Target, the ribosomal silencing factor RsfS from Aureispira (possibly one domain of it): MSNKNIAFQKNAPHPSVLNNLIIDAIQDNKGKDIALFDMRHLEEASSDFFIICSGNSKTQISGIIKNIEQRVYETLNIRPNHSEGQQANWMLVDYFSVIVHIFSREKRAFYNLDDLWSDAKITKYDDKD
Starting design, an 88-residue minibinder: DKFQEIIKELIEVIKELKPKVEDDLKEDFDSALKMLEKMEKNGKSDSSSYLIYIGTIIQMVDRIAKENGDLPELIKEVKKLFRLYRKR

In silico complex, binder last:
């Protein structure tokens, strides 16, 4: 399969590999309502991925972030550009090509975050229980 | 440039709103300020991930400002600048 656009990102892993590792890590730590927003084809946006999920507690949200960072490092030898988790109700991990936001269900709804990028190609993933 | 203008205006709006909101929302604002200050220091829009950061922060500020009945004019101008920046 030819991925000509990916050839311009030689210093970064293939987006599907990174995104799938992140999603697997979220699922393994029981993250809920997982959505991937593919913005690469929007005329108005520069190509980005955005993954959002919900956690039920501060401890779970922190654990999801920790597992993402561990899995990505073990598999791809990549550390995030930025990781912010001071408040547990809103935490993020930034891997340049993809940003992961983890919110409590309440904050995700209050900020209406799913609507912000509703023009993206959205893929929803099943919860693991 | 417009990237720096968007960052500065968001920082100003957040600093104006922060004293007026509940502690839980202050913490969300502190996280947003930390990210904005990092983007301002780096000075360049080198990564499309900054677009997602800015969009998320705009949404957060907009919802909090609306909840507190504060002035939406500045947020409206920031949203306008953000849309112009996205089209580049």

Every structure and every binding effect described here was computed; nothing was measured in a laboratory.

The site on RsfS was mixed in character. Its strands offered an apolar and aromatic surface that included Phe50, Trp90, Leu92 and Ile99, edged by the acidic residues Asp48, Glu84 and Asp94. Beside it, the target's helices contributed Lys107, Phe110, Tyr111, Leu113, Leu116 and Trp117.

The starting binder met this surface mainly with its second and third helices. On helix 2, binder Asp24 and Asp28 formed salt bridges with the target's Lys107, Lys34 paired with Glu84, and Met35 lay against Trp90 and Leu92. On helix 3, binder Ile52 sat against Phe50 and Ile99, Tyr53 hydrogen-bonded to Asp94, and Gln59 and Arg63 reached backbone groups around the target's Phe110 to Asn112. Each variant below was built on the running best at that point.

### Variant 1: helix 3 and the loop before it

S47N + Y53R + Q59L was predicted to be damaging, so the starting design remained the running best. Binder Ser47 had no steady contact with the target, but Tyr53 touched Leu92 and hydrogen-bonded to Asp94, while Gln59 bonded to the backbone of Tyr111 and Asn112. The variant's modelled pose was too uncertain to give replacement contacts. One likely factor was leucine's inability to replace the side-chain hydrogen bonds of Gln59, though the three mutations could not be separated.

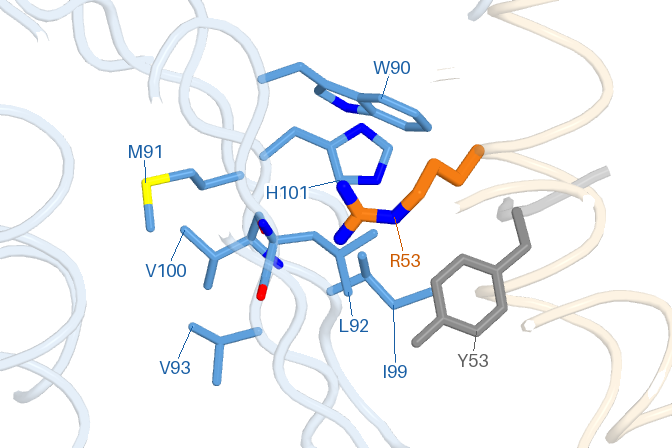
Y53R is shown in orange over the old side chain in gray, laid onto the earlier design's pose, with target residues including Leu92, Ile99 and His101 in blue. Each close-up shows one of several predicted models, with close polar atoms joined by dashes; the text goes by what most predictions agree on, which may be fewer bonds.

### Variant 2: helix 2 and helix 3

K34H + G55V was predicted to be damaging and was not carried forward. Binder Lys34 had made a salt bridge with the target's Glu84, and Gly55 had sat close to Leu116 and Trp117 with only slight contact. No dependable pose emerged for the pair. Histidine is often uncharged near neutral pH, so a weaker attraction to Glu84 may have contributed, but the added bulk of Val55 was not tested apart from it.

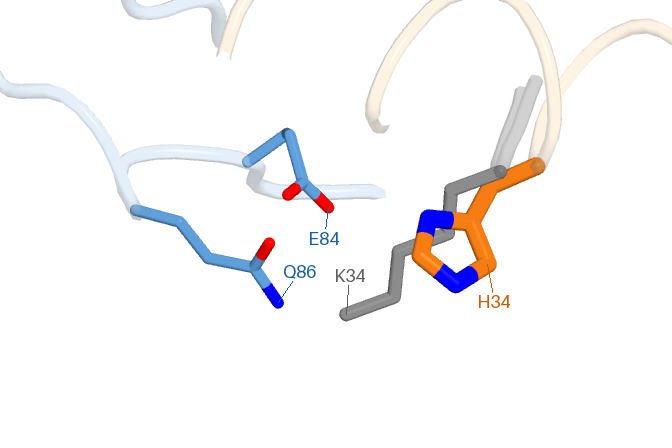
K34H is laid onto the earlier design's pose beside the target's Glu84 and Gln86.

### Variant 3: the Tyr111 side of the site

L25V + R63L was predicted to be damaging, leaving the running best unchanged. Binder Leu25 had only grazed the target's Tyr111. Arg63 had done more, lying against Phe110 and Tyr111 while its side chain hydrogen-bonded to the backbone of Phe110. The new contacts could not be read reliably from the model. Leucine could offer apolar contact but no side-chain hydrogen bond, a plausible reason for the decline, although L25V may also have played a part.

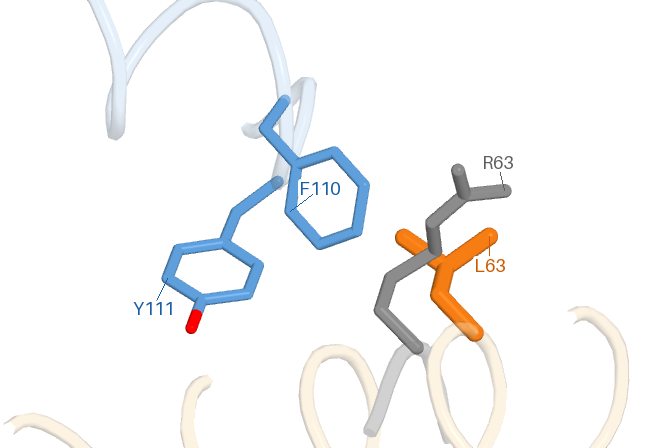
The close-up shows R63L with the target's Phe110 and Tyr111.

### Variant 4: position 59 alone

Q59L, tested by itself, was predicted to be damaging, and the running best stood. Binder Gln59 had hydrogen-bonded to the backbone of the target's Tyr111 and Asn112 while resting against Leu113 and Leu116. Leu59 kept only the contact with Leu116. The whole pose also shifted, bringing binder Arg86 into hydrogen bonds with the backbone of the target's Leu42 and Ala45. Those new bonds did not offset the predicted loss, which probably owed something to the missing polar group at position 59.

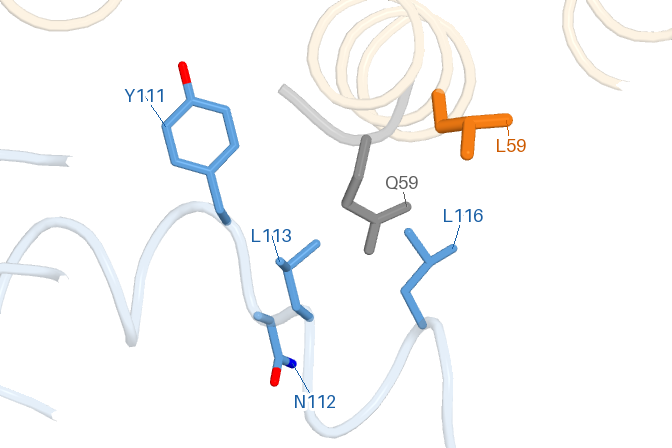
The close-up shows Q59L with the target's Tyr111, Asn112, Leu113 and Leu116.

### Variant 5: positions 38 and 51

K38F + L51Y was predicted to be advantageous and became the running best. On helix 2, Phe38 kept the contact that Lys38 had made with the target's His82. On helix 3, Leu51 had only skimmed Ser46 and Trp117, whereas Tyr51 lay against Glu44, Ala45 and Trp117. The larger aromatic ring at position 51 probably helped by covering more of the target, but the two mutations arrived together and their shares were unknown.

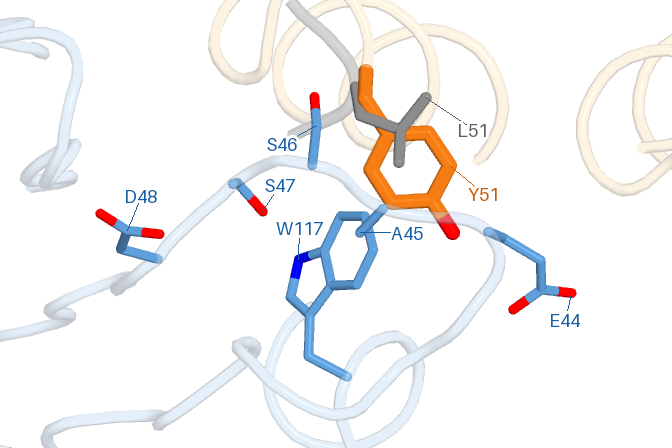
The close-up shows L51Y with target residues including Glu44, Ala45 and Trp117.

### Variant 6: the loop and position 63

S47Q + R63F was predicted to be damaging and was set aside. Binder Gln47 gained a hydrogen bond to the target's Asn81, where Ser47 had made only glancing contact with Ser46. Phe63 touched Tyr111 and Asn112 but gave up Arg63's contact with Phe110. Elsewhere, binder Ser31 lost Trp90 and Lys34 lost Glu84. Those losses on helix 2 may have outweighed the gain at Asn81, but they could not be assigned to either mutation.

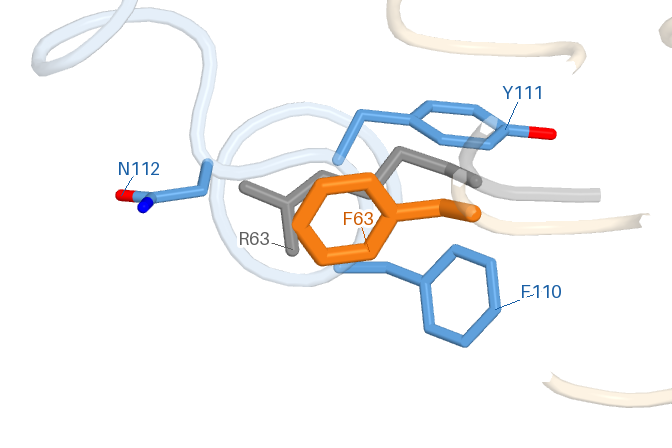
The close-up shows R63F with the target's Phe110, Tyr111 and Asn112.

### Variant 7: the middle of helix 3

M60R + I64S was predicted to be strongly damaging, and the running best was kept. Binder Met60 had rested against the target's Trp90 and Tyr111, and Ile64 against Phe110 and Tyr111. Neither replacement had a trustworthy modelled position. Both mutations exchanged an apolar side chain for a polar one, a likely poor match for this aromatic patch. Which of the two cost more remained open.

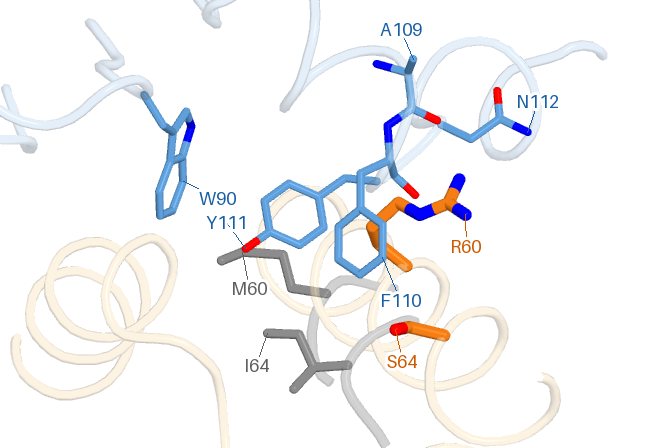
M60R and I64S are laid onto the earlier design's pose near target residues including Trp90, Phe110 and Tyr111.

### Variant 8: helix 4

F82E + Y85N was predicted to be damaging and was not adopted. Binder Phe82 had lightly touched the target's Leu116, and Tyr85 had done the same with Trp117. Neither Glu82 nor Asn85 held a steady contact. Binder Ser48 also lost its hydrogen bond to the backbone of the target's Phe96. Removing two aromatic side chains from beside apolar residues probably hurt, even though their original contacts were slight.

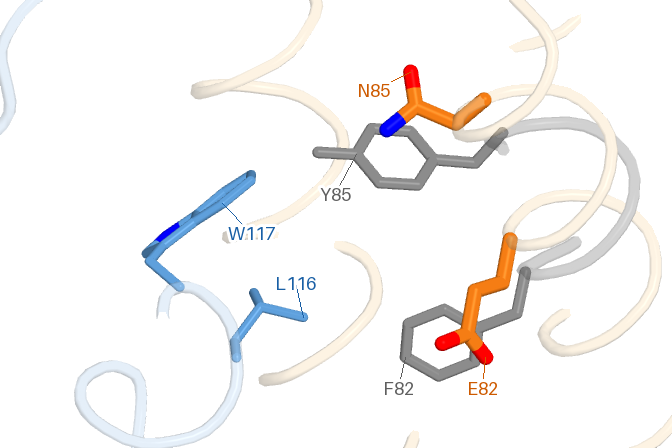
The close-up shows F82E and Y85N with the target's Leu116 and Trp117.

### Variant 9: two positions on helix 2

D28E + F38L was predicted to be strongly damaging, so neither mutation was retained. Binder Asp28 had formed a salt bridge with the target's Lys107 and a hydrogen bond to Tyr111; Phe38 had lain against His82. The model gave no reliable view of either replacement. Because glutamate keeps the negative charge, loss of charge could not explain the result. Its extra length may have fitted poorly, but the simultaneous loss of the aromatic ring at position 38 left the cause unresolved.

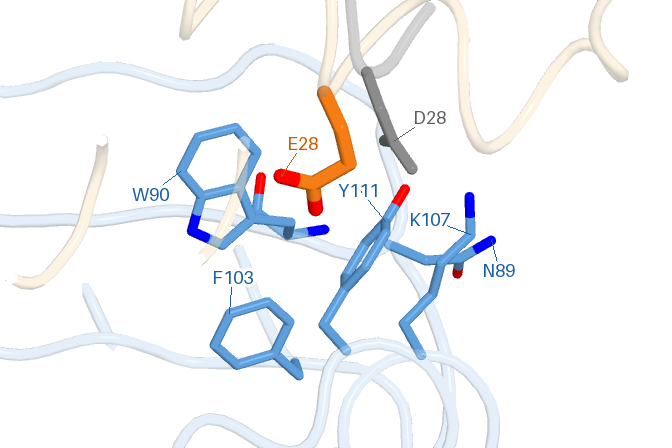
D28E is laid onto the earlier design's pose near target residues including Trp90, Lys107 and Tyr111.

### Variant 10: helix 2, the loop and helix 3

F38H + D46T + R63F was predicted to be damaging, and the running best did not change. His38 still touched the target's His82. Thr46 lost the faint contact that binder Asp46 had made with the target's Ser46, and Phe63 reached Phe110 but no longer Tyr111. Binder Gln59 also lost its hydrogen bond to the backbone of Asn112, and Thr56 lost Leu113. Exchanging charged Arg63 for an apolar ring may have contributed, but this combination did not isolate it.

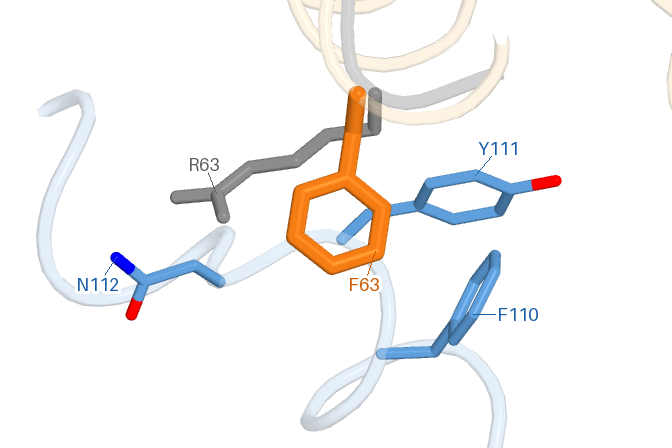
The close-up shows R63F with the target's Phe110, Tyr111 and Asn112.

### Variant 11: positions 35 and 49

M35I + S49I was predicted to be advantageous and became the running best. On helix 2, Ile35 preserved Met35's contacts with the target's Glu84, Trp90 and Leu92. On helix 3, Ser49 had hydrogen-bonded to Asp94; Ile49 instead lay against Phe96 and Ile99, and its backbone hydrogen-bonded to Asp48. The new apolar contact at position 49 was a plausible source of the gain, although M35I had not been tested separately.

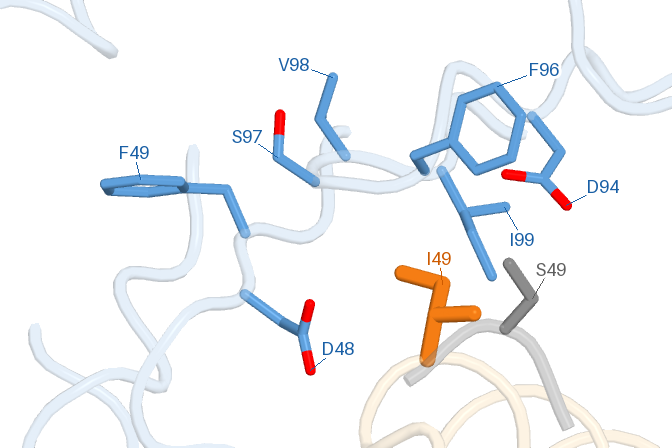
The close-up shows S49I with target residues including Asp48, Asp94, Phe96 and Ile99.

### Variant 12: helix 2 and position 59

S31A + A32S + Q59K was predicted to be strongly damaging and was dropped. Binder Ser31 had touched the target's Trp90, with Ala32 just within reach of it. Gln59 had hydrogen-bonded to the backbone of Tyr111 and rested on Leu113 and Leu116. The altered interface could not be modelled with confidence. A charged lysine beside two leucines was probably unfavorable, yet the three mutations were never separated.

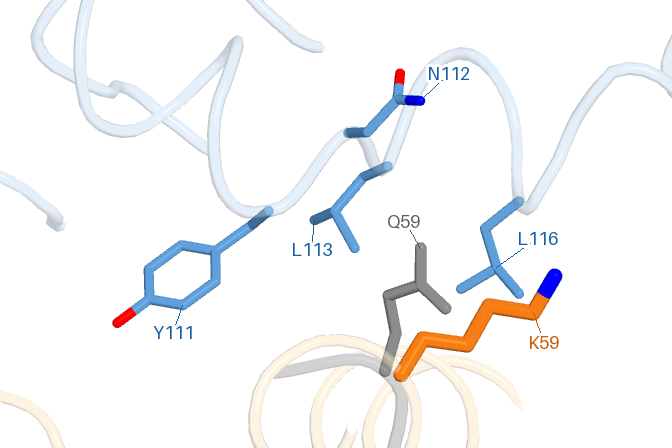
Q59K is laid onto the earlier design's pose with the target's Tyr111, Asn112, Leu113 and Leu116.

### Variant 13: positions 51 and 59

Y51M + Q59L was predicted to be strongly damaging, and the running best stayed in place. Binder Tyr51 had lain against the target's Glu44 and Trp117, but Met51 made no steady contact. Leu59 kept both Leu113 and Leu116 while losing the hydrogen bond to the backbone of Tyr111. A new salt bridge between binder Glu27 and the target's Lys58 did not compensate. Loss of the aromatic ring probably added to the cost of removing Gln59, though the pair did not prove how much.

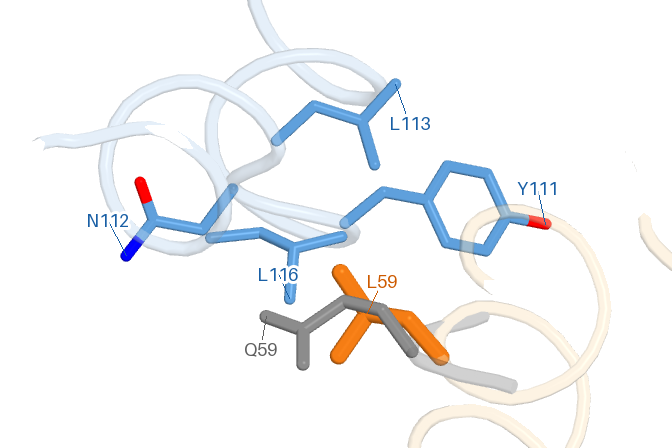
The close-up shows Q59L with the target's Tyr111, Asn112, Leu113 and Leu116.

### Variant 14: position 56 alone

T56N was predicted to be advantageous and became the running best. As the only mutation, it could be credited with the change. On helix 3, binder Thr56 had touched the target's Leu113. Asn56 kept that contact and added hydrogen bonds to His101 and Trp117. The polar amide probably suited this spot because it could hydrogen-bond to both residues.

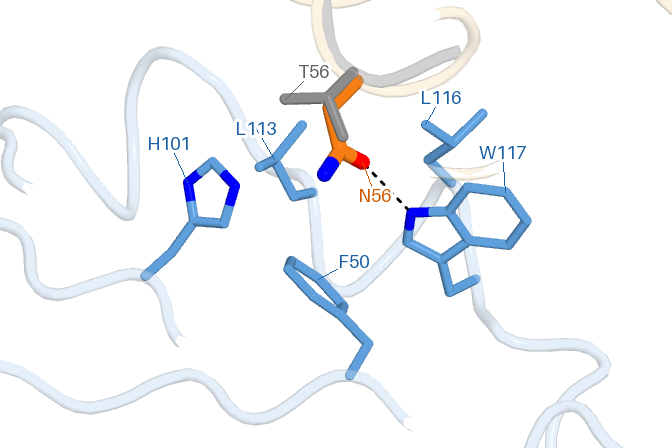
The close-up shows T56N with target residues including His101, Leu113 and Trp117.

### Variant 15: helices 2, 3 and 4

S31I + S48G + Y85W was predicted to be advantageous and was carried forward as the running best. Ile31 kept binder Ser31's contact with the target's Trp90 and added Gly85. Gly48 gave up a hydrogen bond to Asp48 and left only light contacts nearby. Trp85 lay against Leu116 and Trp117, where Tyr85 had merely brushed Trp117. More apolar surface at positions 31 and 85 probably helped, but the contribution of each mutation was not isolated.

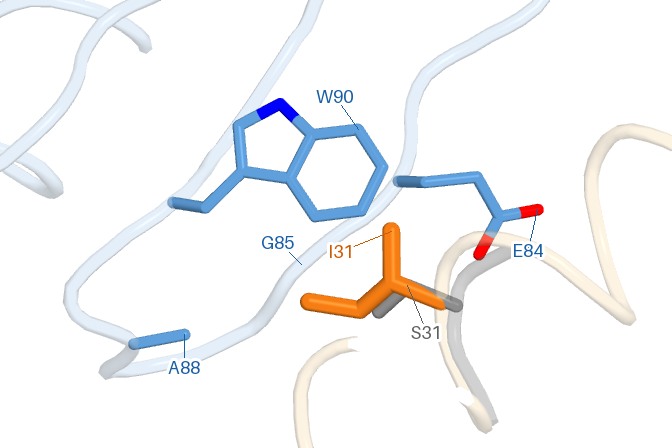
The close-up shows S31I with the target's Glu84, Gly85, Ala88 and Trp90.

### Variant 16: positions 35 and 56

I35Q + N56R was predicted to be strongly damaging, and the running best was retained. Binder Ile35 had lain against the target's Glu84, Trp90 and Leu92, while Asn56 had hydrogen-bonded to His101 and Trp117. The prediction did not fix a believable arrangement for the replacements. Arginine's greater size and charge may have suited the space around position 56 poorly, but polar Gln35 could also have contributed.

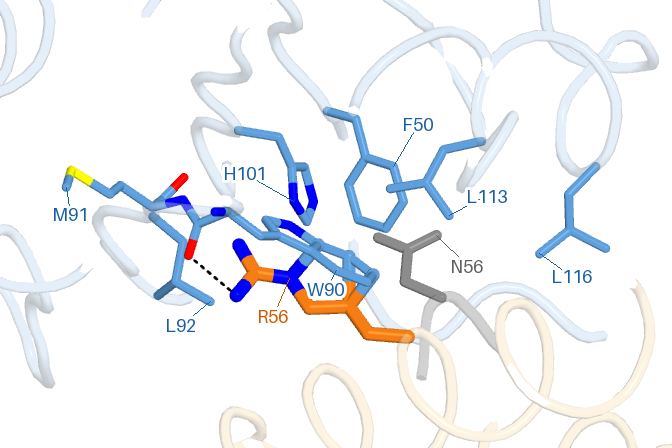
The close-up shows N56R with target residues including Trp90, His101 and Leu113.

### Variant 17: position 56 again

N56M was predicted to be strongly damaging and was rejected. Met56 touched the target's Trp90, His101, Leu113 and Trp117, but it lost both hydrogen bonds made by binder Asn56. Nearby, Ile49 lost Phe96, Tyr51 lost Trp117 and Ile52 lost Ile99. With only one residue changed, the result suggested that wider apolar contact could not replace the amide's polar interactions here.

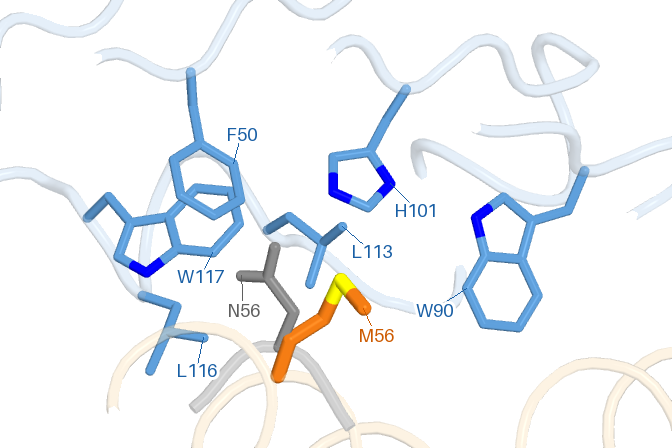
The close-up shows N56M with target residues including Trp90, His101, Leu113 and Trp117.

### The best design and what the site wanted

The best design was the product of variant 15, carrying S31I + M35I + K38F + S48G + S49I + L51Y + T56N + Y85W. It was predicted to be far better than the starting binder, with a confidently modelled interface: DKFQEIIKELIEVIKELKPKVEDDLKEDFDIALKILEFMEKNGKSDSGIYYIYIGNIIQMVDRIAKENGDLPELIKEVKKLFRLWRKR

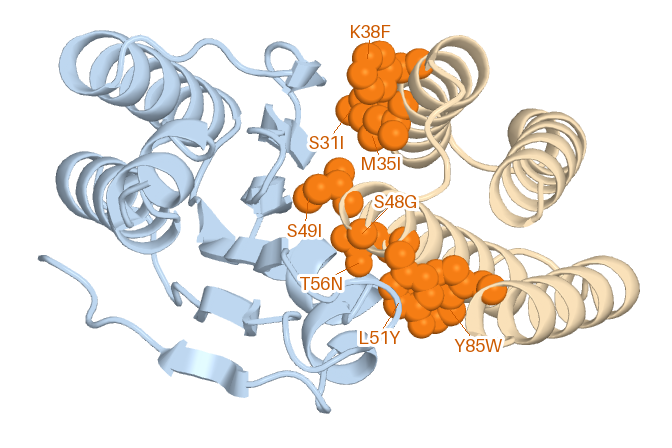
The whole complex shows the target in pale blue and the binder in pale orange, with the side chains that differ from the start as orange spheres.

For RsfS, the predictions favored a binder that matched apolar surface with apolar side chains while keeping a few well-placed polar ones. Position 56 gave the clearest lesson: asparagine was favored over both threonine and methionine in single-mutation tests. Arginine also appeared in a damaging variant, but alongside I35Q. At position 59, glutamine was favored over leucine, with its side chain hydrogen-bonding to the target's backbone and resting near Leu113 and Leu116. Lysine there remained a doubtful choice because it was tested only in a combination.

Toward the target's Trp90, the predictions favored isoleucine at positions 31 and 35, and they gave reason to keep Met60 apolar. Ile49 suited the patch around Phe96 and Ile99, while Ile64 suited Phe110 and Tyr111. Aromatic side chains were favored at positions 51 and 85, near Trp117, and phenylalanine at 38, near His82. Most of this evidence came from combined mutations, so these were preferences rather than isolated effects.

The charged contacts also merited care. Asp28 faced the target's Lys107 and Tyr111, and its one replacement, glutamate, appeared in a strongly damaging pair. Arg63 bonded to the backbone of Phe110, and every variant that replaced it with leucine or phenylalanine was predicted to be damaging, always with other mutations present. The course the predictions favored was therefore to keep Asp28, Asn56, Gln59 and Arg63, preserve the apolar contacts around them, and avoid trading a specific hydrogen bond for greasy bulk alone.